Side-chain substitutions in a minibinder against a Ferroplasma DsrE family protein

The target was a DsrE family protein from Ferroplasma, with the sequence: MAEKMLIIIISGEKDKTKAMMGLTLAGHLNADTKVIFFGESEKLAASEDPEIGTLIKNLQDKNIIPIACSGYAEKNNIDAKLKEMKMEVRPISAVITDYVSKGYIPITF

The starting minibinder had the sequence: SAEEEMRRRLEEAYRKAREKGMKRVIDFLDALREVFEEAVREGGPSAGRKMRFLLEYLSRVEEKL

All structures and binding outcomes here were predicted by computation, and none rested on an experimental measurement.

The first step, Val35→Leu + Arg60→Lys, came out behind the starting design in the prediction. Val35, on the binder's second helix, had rested against target Met21 and Phe109, while Arg60, on the third helix, had lain against target His28 and hydrogen-bonded to it. The double variant could not be placed on the target with confidence, and neither substitution could be blamed on its own.

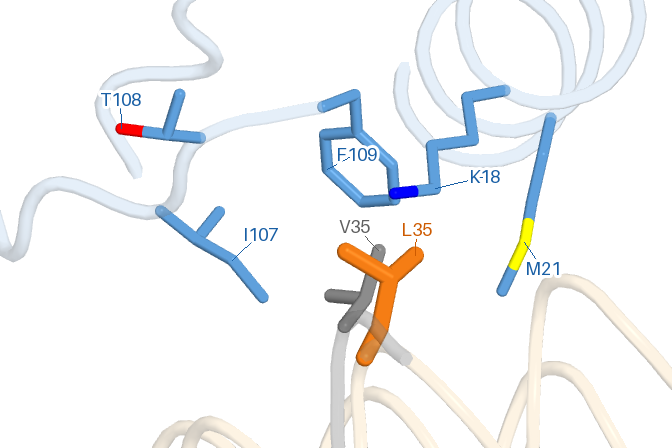
Val35→Leu, with the old side chain in gray, the new one in orange, and target residues including Met21 and Phe109 in blue. In every panel, a dashed line is a polar contact in that particular model; the description keeps to bonds found in a majority of the models.

Phe53→Met, again made in the starting design, left predicted binding essentially unchanged. The phenylalanine had reached from the third helix to target Met5, Leu25 and Leu29. No reliable pose showed where methionine went, but the tie hinted that the aromatic ring was dispensable. The substitution was not kept.

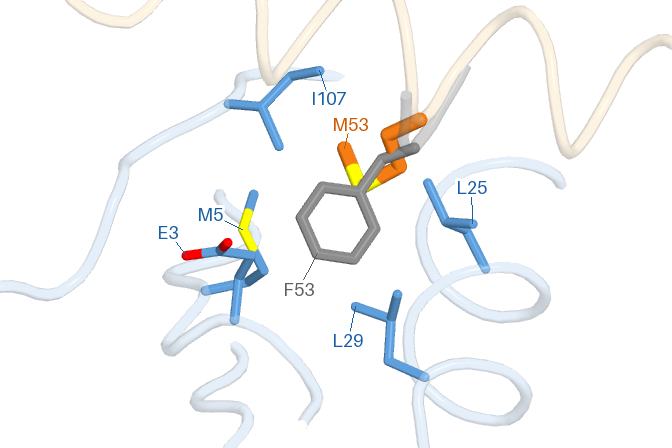
Phe53→Met beside target Met5, Leu25, Leu29 and Ile107.

With Asp27→Asn, computed binding went down. Asp27, on the second helix, had only grazed target Thr17, and the variant's placement was uncertain. The amide removed a negative charge with little change in shape, but so marginal a contact did not explain the loss.

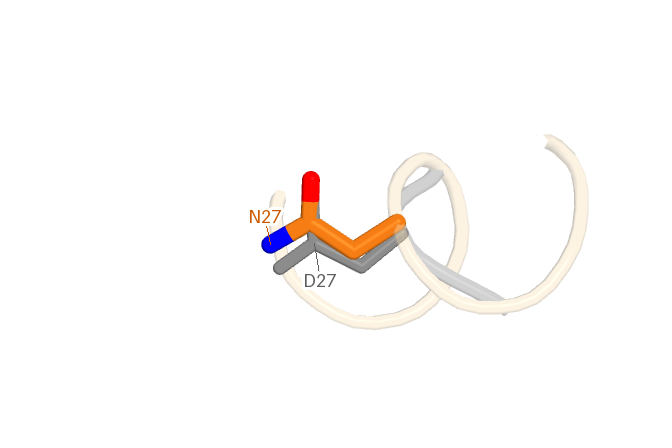
Asp27→Asn, laid onto the earlier design's pose, with no target residue near enough to be drawn.

Glu56→Lys came out about level with the starting design, which remained the best design so far. Glu56, on the third helix, had made no persistent contact with the target, which might explain why reversing its charge mattered so little. The lysine variant gave no dependable pose to check this against.

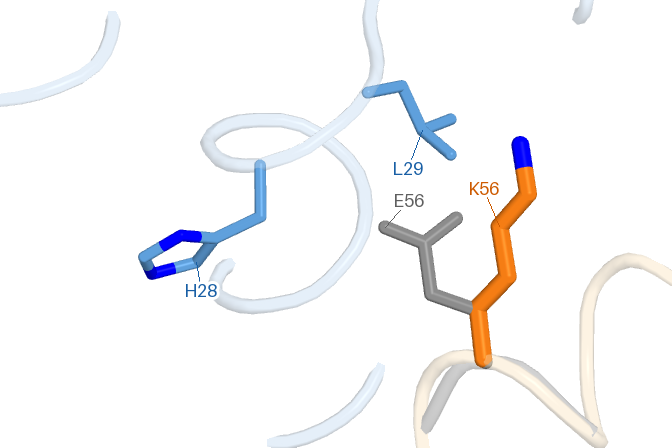
Glu56→Lys near target His28 and Leu29.

Predicted affinity was lower after Lys50→Leu. This third-helix lysine had lain along target Ile105 and Ile107 and donated a hydrogen bond to the target backbone at Pro106. A leucine side chain could offer hydrocarbon to that strand, but with less reach and no polar tip. That was a plausible cost, although the variant's binding mode was unresolved.

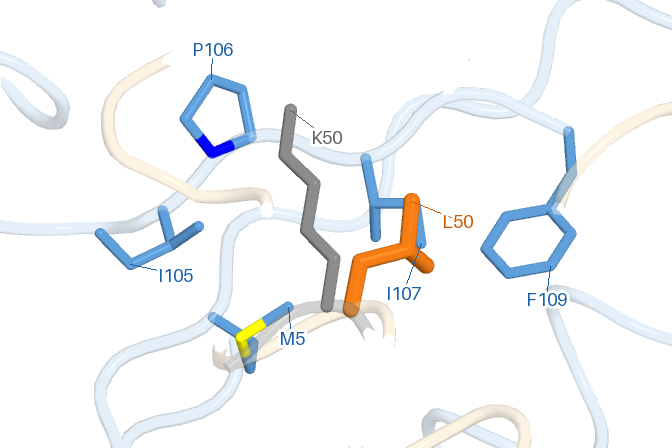
Lys50→Leu, laid onto the earlier design's pose, with target Ile105, Pro106 and Ile107.

Arg60→Leu came out far ahead in the prediction and became the best design so far. Leucine still leaned on target His28 but gave up arginine's hydrogen bond, and elsewhere the salt bridge from binder Glu38 to target Lys18 disappeared. Neither polar interaction appeared essential. The histidine ring was probably better served by a compact nonpolar neighbour than by a long, flexible cation that was costly to take out of water.

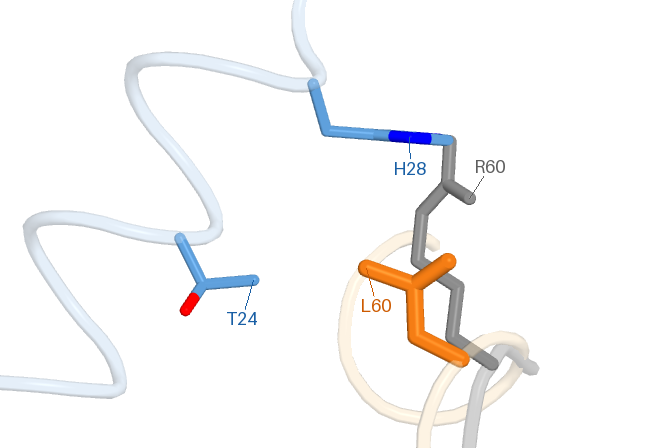
Arg60→Leu beside target Thr24 and His28.

In the design now carrying Leu60, Val35→Ile sharply reduced predicted binding. Valine had fitted against target Met21 and Phe109, whereas the isoleucine variant found no convincing position on the target. Both side chains are hydrophobic and beta-branched, so the result suggested that there was no room for even one more carbon.

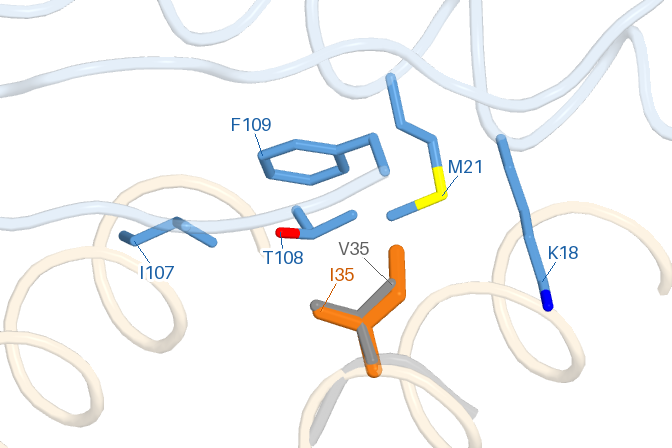
Val35→Ile among target Lys18, Met21, Ile107 and Phe109.

Glu56→Asp was far inferior by the score. In the best design so far, Glu56 just brushed target Leu25, and the shorter aspartate made no lasting contact. That small difference hardly accounted for the drop. Aspartate is a poorer helix former than glutamate, so the cost may have lain within the binder's third helix.

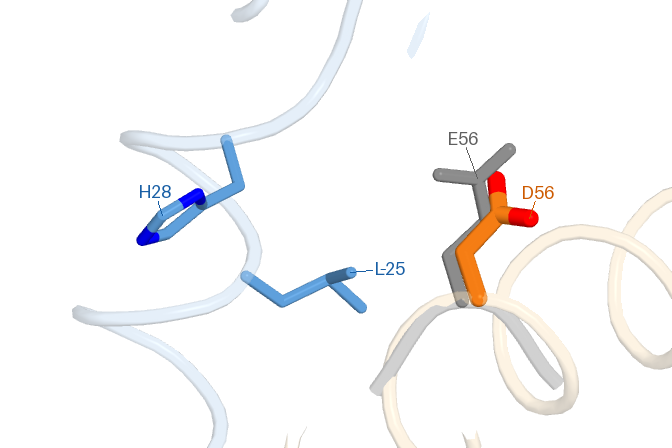
Glu56→Asp near target Leu25 and His28.

Computed binding went up by a wide margin with Phe53→Ala, which was carried forward alongside Leu60. The ring had been pressed against target Glu3, Met5, Leu29 and Ile107, while alanine only skimmed target Met5 and Leu25. On the second helix, binder Phe28 gained a contact with target Met20. For all the surface it covered, the bulky ring at position 53 may have kept the rest of the binder from seating comfortably.

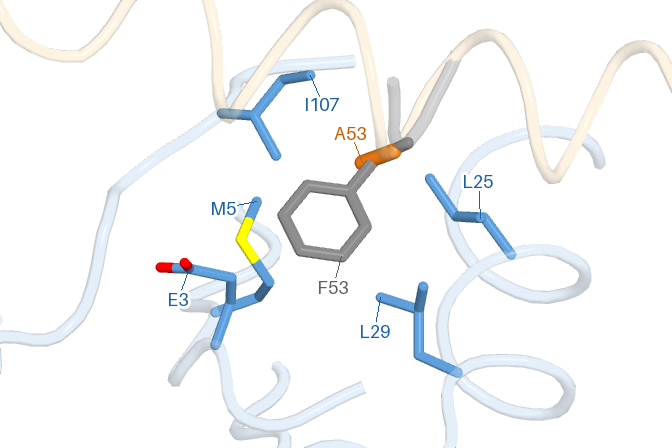
Phe53→Ala with target Glu3, Met5, Leu25, Leu29 and Ile107.

Phe28→Asn made no appreciable difference to predicted affinity, and phenylalanine was retained. Its ring had covered target Thr17 and Met20, whereas asparagine made only glancing contact with target Thr17 and Met21. The packing of Phe28 therefore seemed to be worth little, and its contact with target Met20 was unlikely to explain the previous gain.

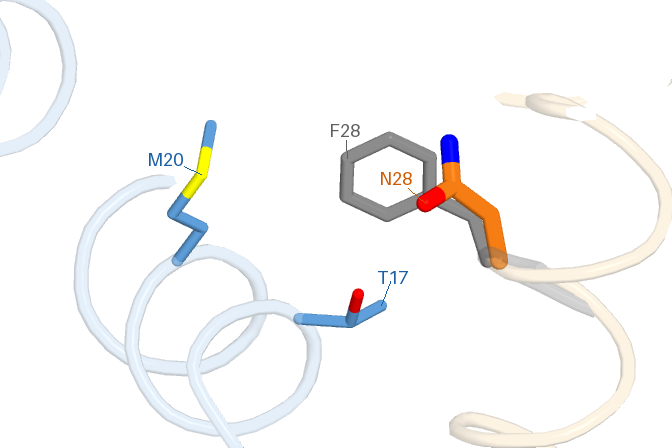
Phe28→Asn beside target Thr17 and Met20.

The next step, Arg49→Trp, fell far behind in the prediction. From the third helix, arginine had lain against target Glu3 and Ile105 and formed a salt bridge with the glutamate. Tryptophan touched both residues and also reached target Met1, but could not pair with the charge. The added surface was apparently a poor exchange for a flexible, positive side chain beside an acidic one.

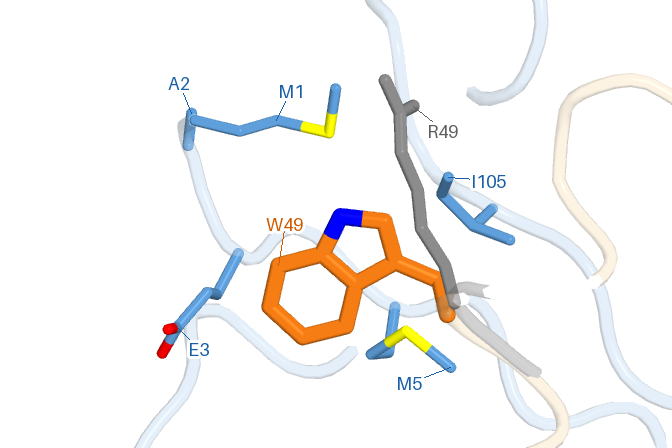
Arg49→Trp near target Met1, Glu3 and Ile105.

Tyr57→Met lowered predicted affinity greatly. Methionine met the same target residues as this third-helix tyrosine had, namely Met21, Thr24 and Leu25, but the binder shifted. Binder Phe28 parted from target Met20, binder Val35 from target Met21, and binder Leu54 from target Phe109. The rigid ring probably helped set how both helices sat, in a way that a flexible chain could not.

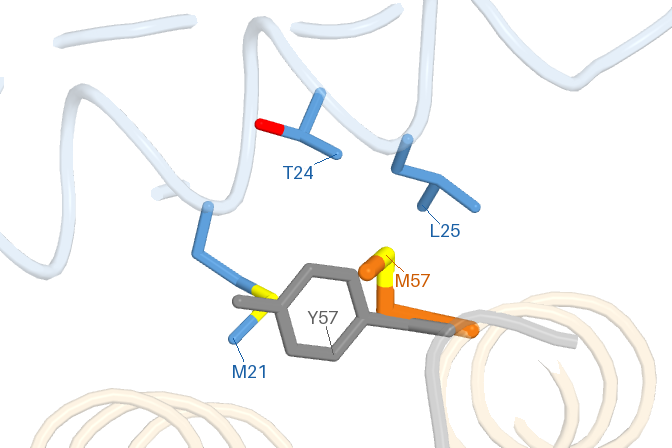
Tyr57→Met against target Met21, Thr24 and Leu25.

Predicted binding was also much reduced by Leu54→Phe. Leucine, on the third helix, had nestled against Ile107 and Phe109 of the target strand, and with phenylalanine the model no longer gave a trustworthy complex. The larger, flat ring most likely did not fit a space that suited a branched aliphatic side chain.

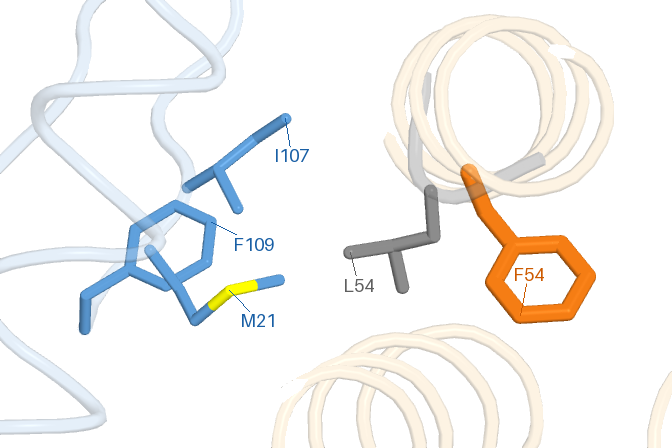
Leu54→Phe with target Met21, Ile107 and Phe109.

Ser46→Tyr + Glu56→Ile improved predicted binding, and both joined Ala53 and Leu60 in the best design so far. Ser46, on the third helix, had touched target Ile105, and tyrosine extended that contact to target Pro106. Glu56, which by then was hydrogen-bonded to target His28, gave way to an isoleucine resting on target Leu25. Meanwhile binder Phe28, Lys50 and Tyr57 lost their contacts with target Met20, Ile105 and Leu25, respectively. The new nonpolar packing presumably outweighed these losses, but neither substitution was tested alone, so the credit belonged to the pair.

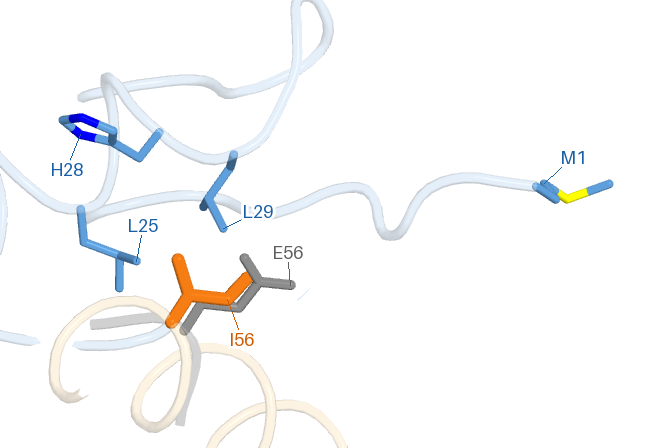
Glu56→Ile near target Leu25, His28 and Leu29.

Against that design, Leu54→Met was far inferior by the score. Methionine kept leucine's contact with target Ile107 but lost the one with target Phe109. Together with the phenylalanine result, this suggested that hydrophobicity alone was not enough, and that leucine's forked shape was what spanned the two strand residues.

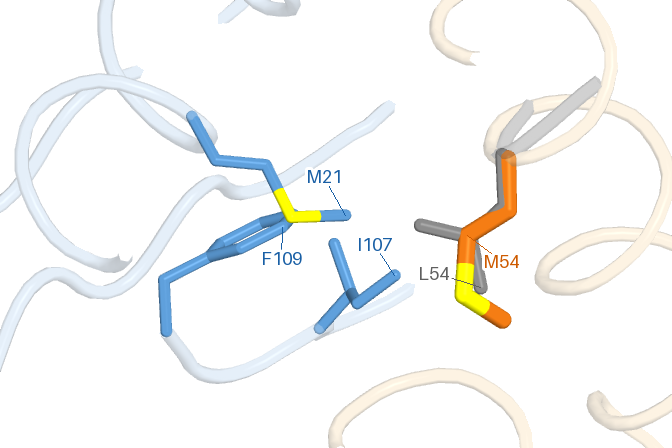
Leu54→Met with target Met21, Ile107 and Phe109.

With Tyr57→Trp, computed binding went down steeply. Tyrosine had sat on target Met21 and Thr24. Tryptophan kept both, added target Leu25 and formed a hydrogen bond to the backbone of target Met21, so the contacts did not explain the result. Since methionine had also fared badly, the position seemed to need something close to tyrosine's own size and shape.

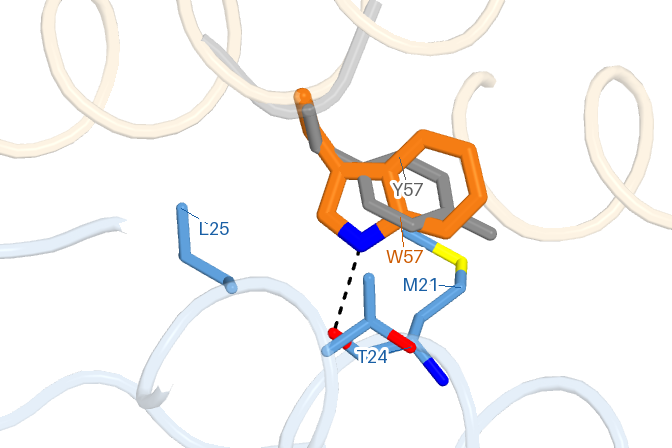
Tyr57→Trp against target Met21, Thr24 and Leu25.

Lys50→Leu, this time made in the best design so far with its accumulated substitutions, again came out behind in the prediction. Here both lysine and leucine lay against target Ile107. The lysine no longer showed its hydrogen bond to the target backbone, so losing that bond could not account for both results. Its length or positive charge was a more likely common factor.

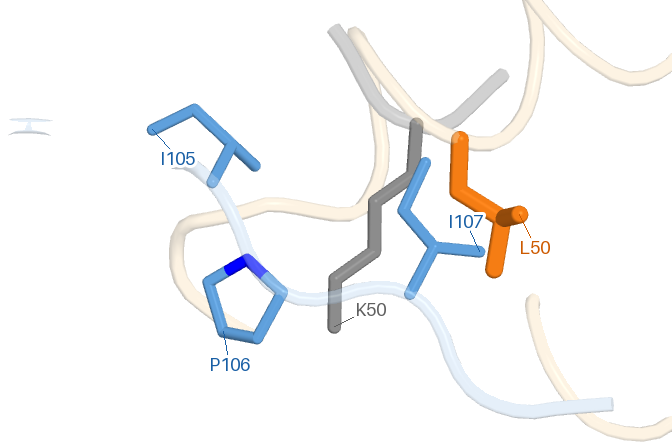
Lys50→Leu beside target Ile105, Pro106 and Ile107.

Predicted affinity was far lower for Val35→Trp. Valine's fit against target Met21 and Phe109 was replaced by a complex too uncertain to interpret. Every larger residue tried at this position had left the pose in doubt, as would be expected of a tightly enclosed site.

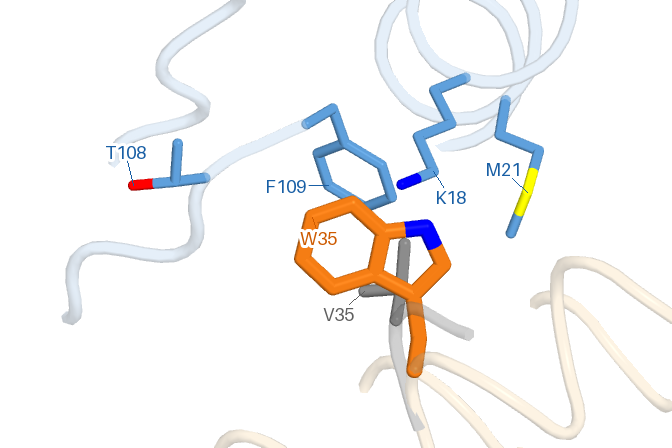
Val35→Trp among target Lys18, Met21, Thr108 and Phe109.

Ala53→Tyr reduced predicted binding, and alanine stayed. Where the methyl group had scarcely reached target Met5 and Leu25, tyrosine pressed on target Met5, Leu29 and Ile107, and binder Leu54 lost its own contact with that isoleucine. As with the original phenylalanine, a ring here seemed to gain local contact at the expense of the wider fit.

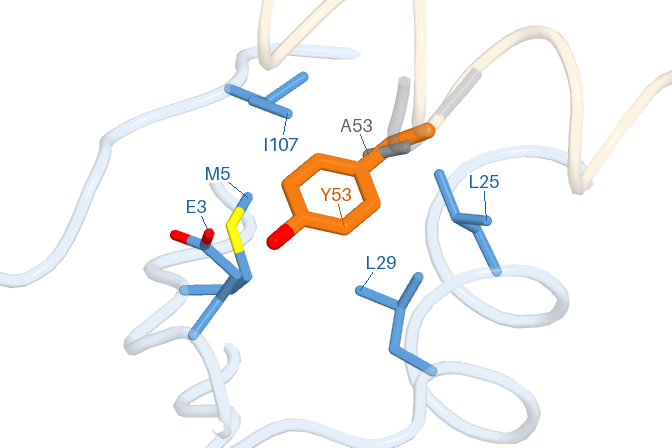
Ala53→Tyr with target Met5, Leu25, Leu29 and Ile107.

The best design overall carried Ser46→Tyr + Phe53→Ala + Glu56→Ile + Arg60→Leu. It came out far ahead of the start in the prediction, and its interface was modelled with confidence. Its sequence was: SAEEEMRRRLEEAYRKAREKGMKRVIDFLDALREVFEEAVREGGPYAGRKMRALLIYLSLVEEKL

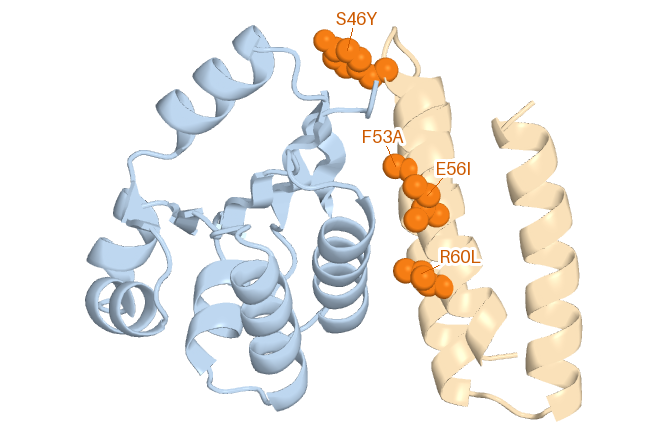
The whole final complex, with the target in pale blue, the binder in pale orange, and the side chains that differ from the start as orange spheres.

Taken together, the predictions favored a binder with a closely fitted hydrophobic centre: Val35 against target Met21 and Phe109, Leu54 across target Ile107 and Phe109, and Tyr57 on target Met21 and Thr24. Every replacement tried at these positions fell behind, even the conservative ones. Next to them, the predictions preferred a small alanine at binder position 53 and a nonpolar leucine at position 60, facing target His28. Binder Tyr46 and Ile56 were favored as a pair, the first over target Ile105 and Pro106 and the second on target Leu25.

Along the target's strands, the binder's long, positive Arg49 and Lys50 did better than the hydrophobic replacements tried. On the second helix, binder Arg24 and Glu34 formed salt bridges with target Glu51 and Lys18, and binder Ala31 and Leu32 lay on target Thr17 and Met21, although their importance was never tested. Binder Phe28 tolerated a much smaller, polar residue. The predictions argued against extra bulk at binder position 35, an aromatic ring at 53, a changed shape at 54 or 57, aspartate at 56 and asparagine at 27. Against this target, a side chain that touched more surface often ranked below one that fitted the available space.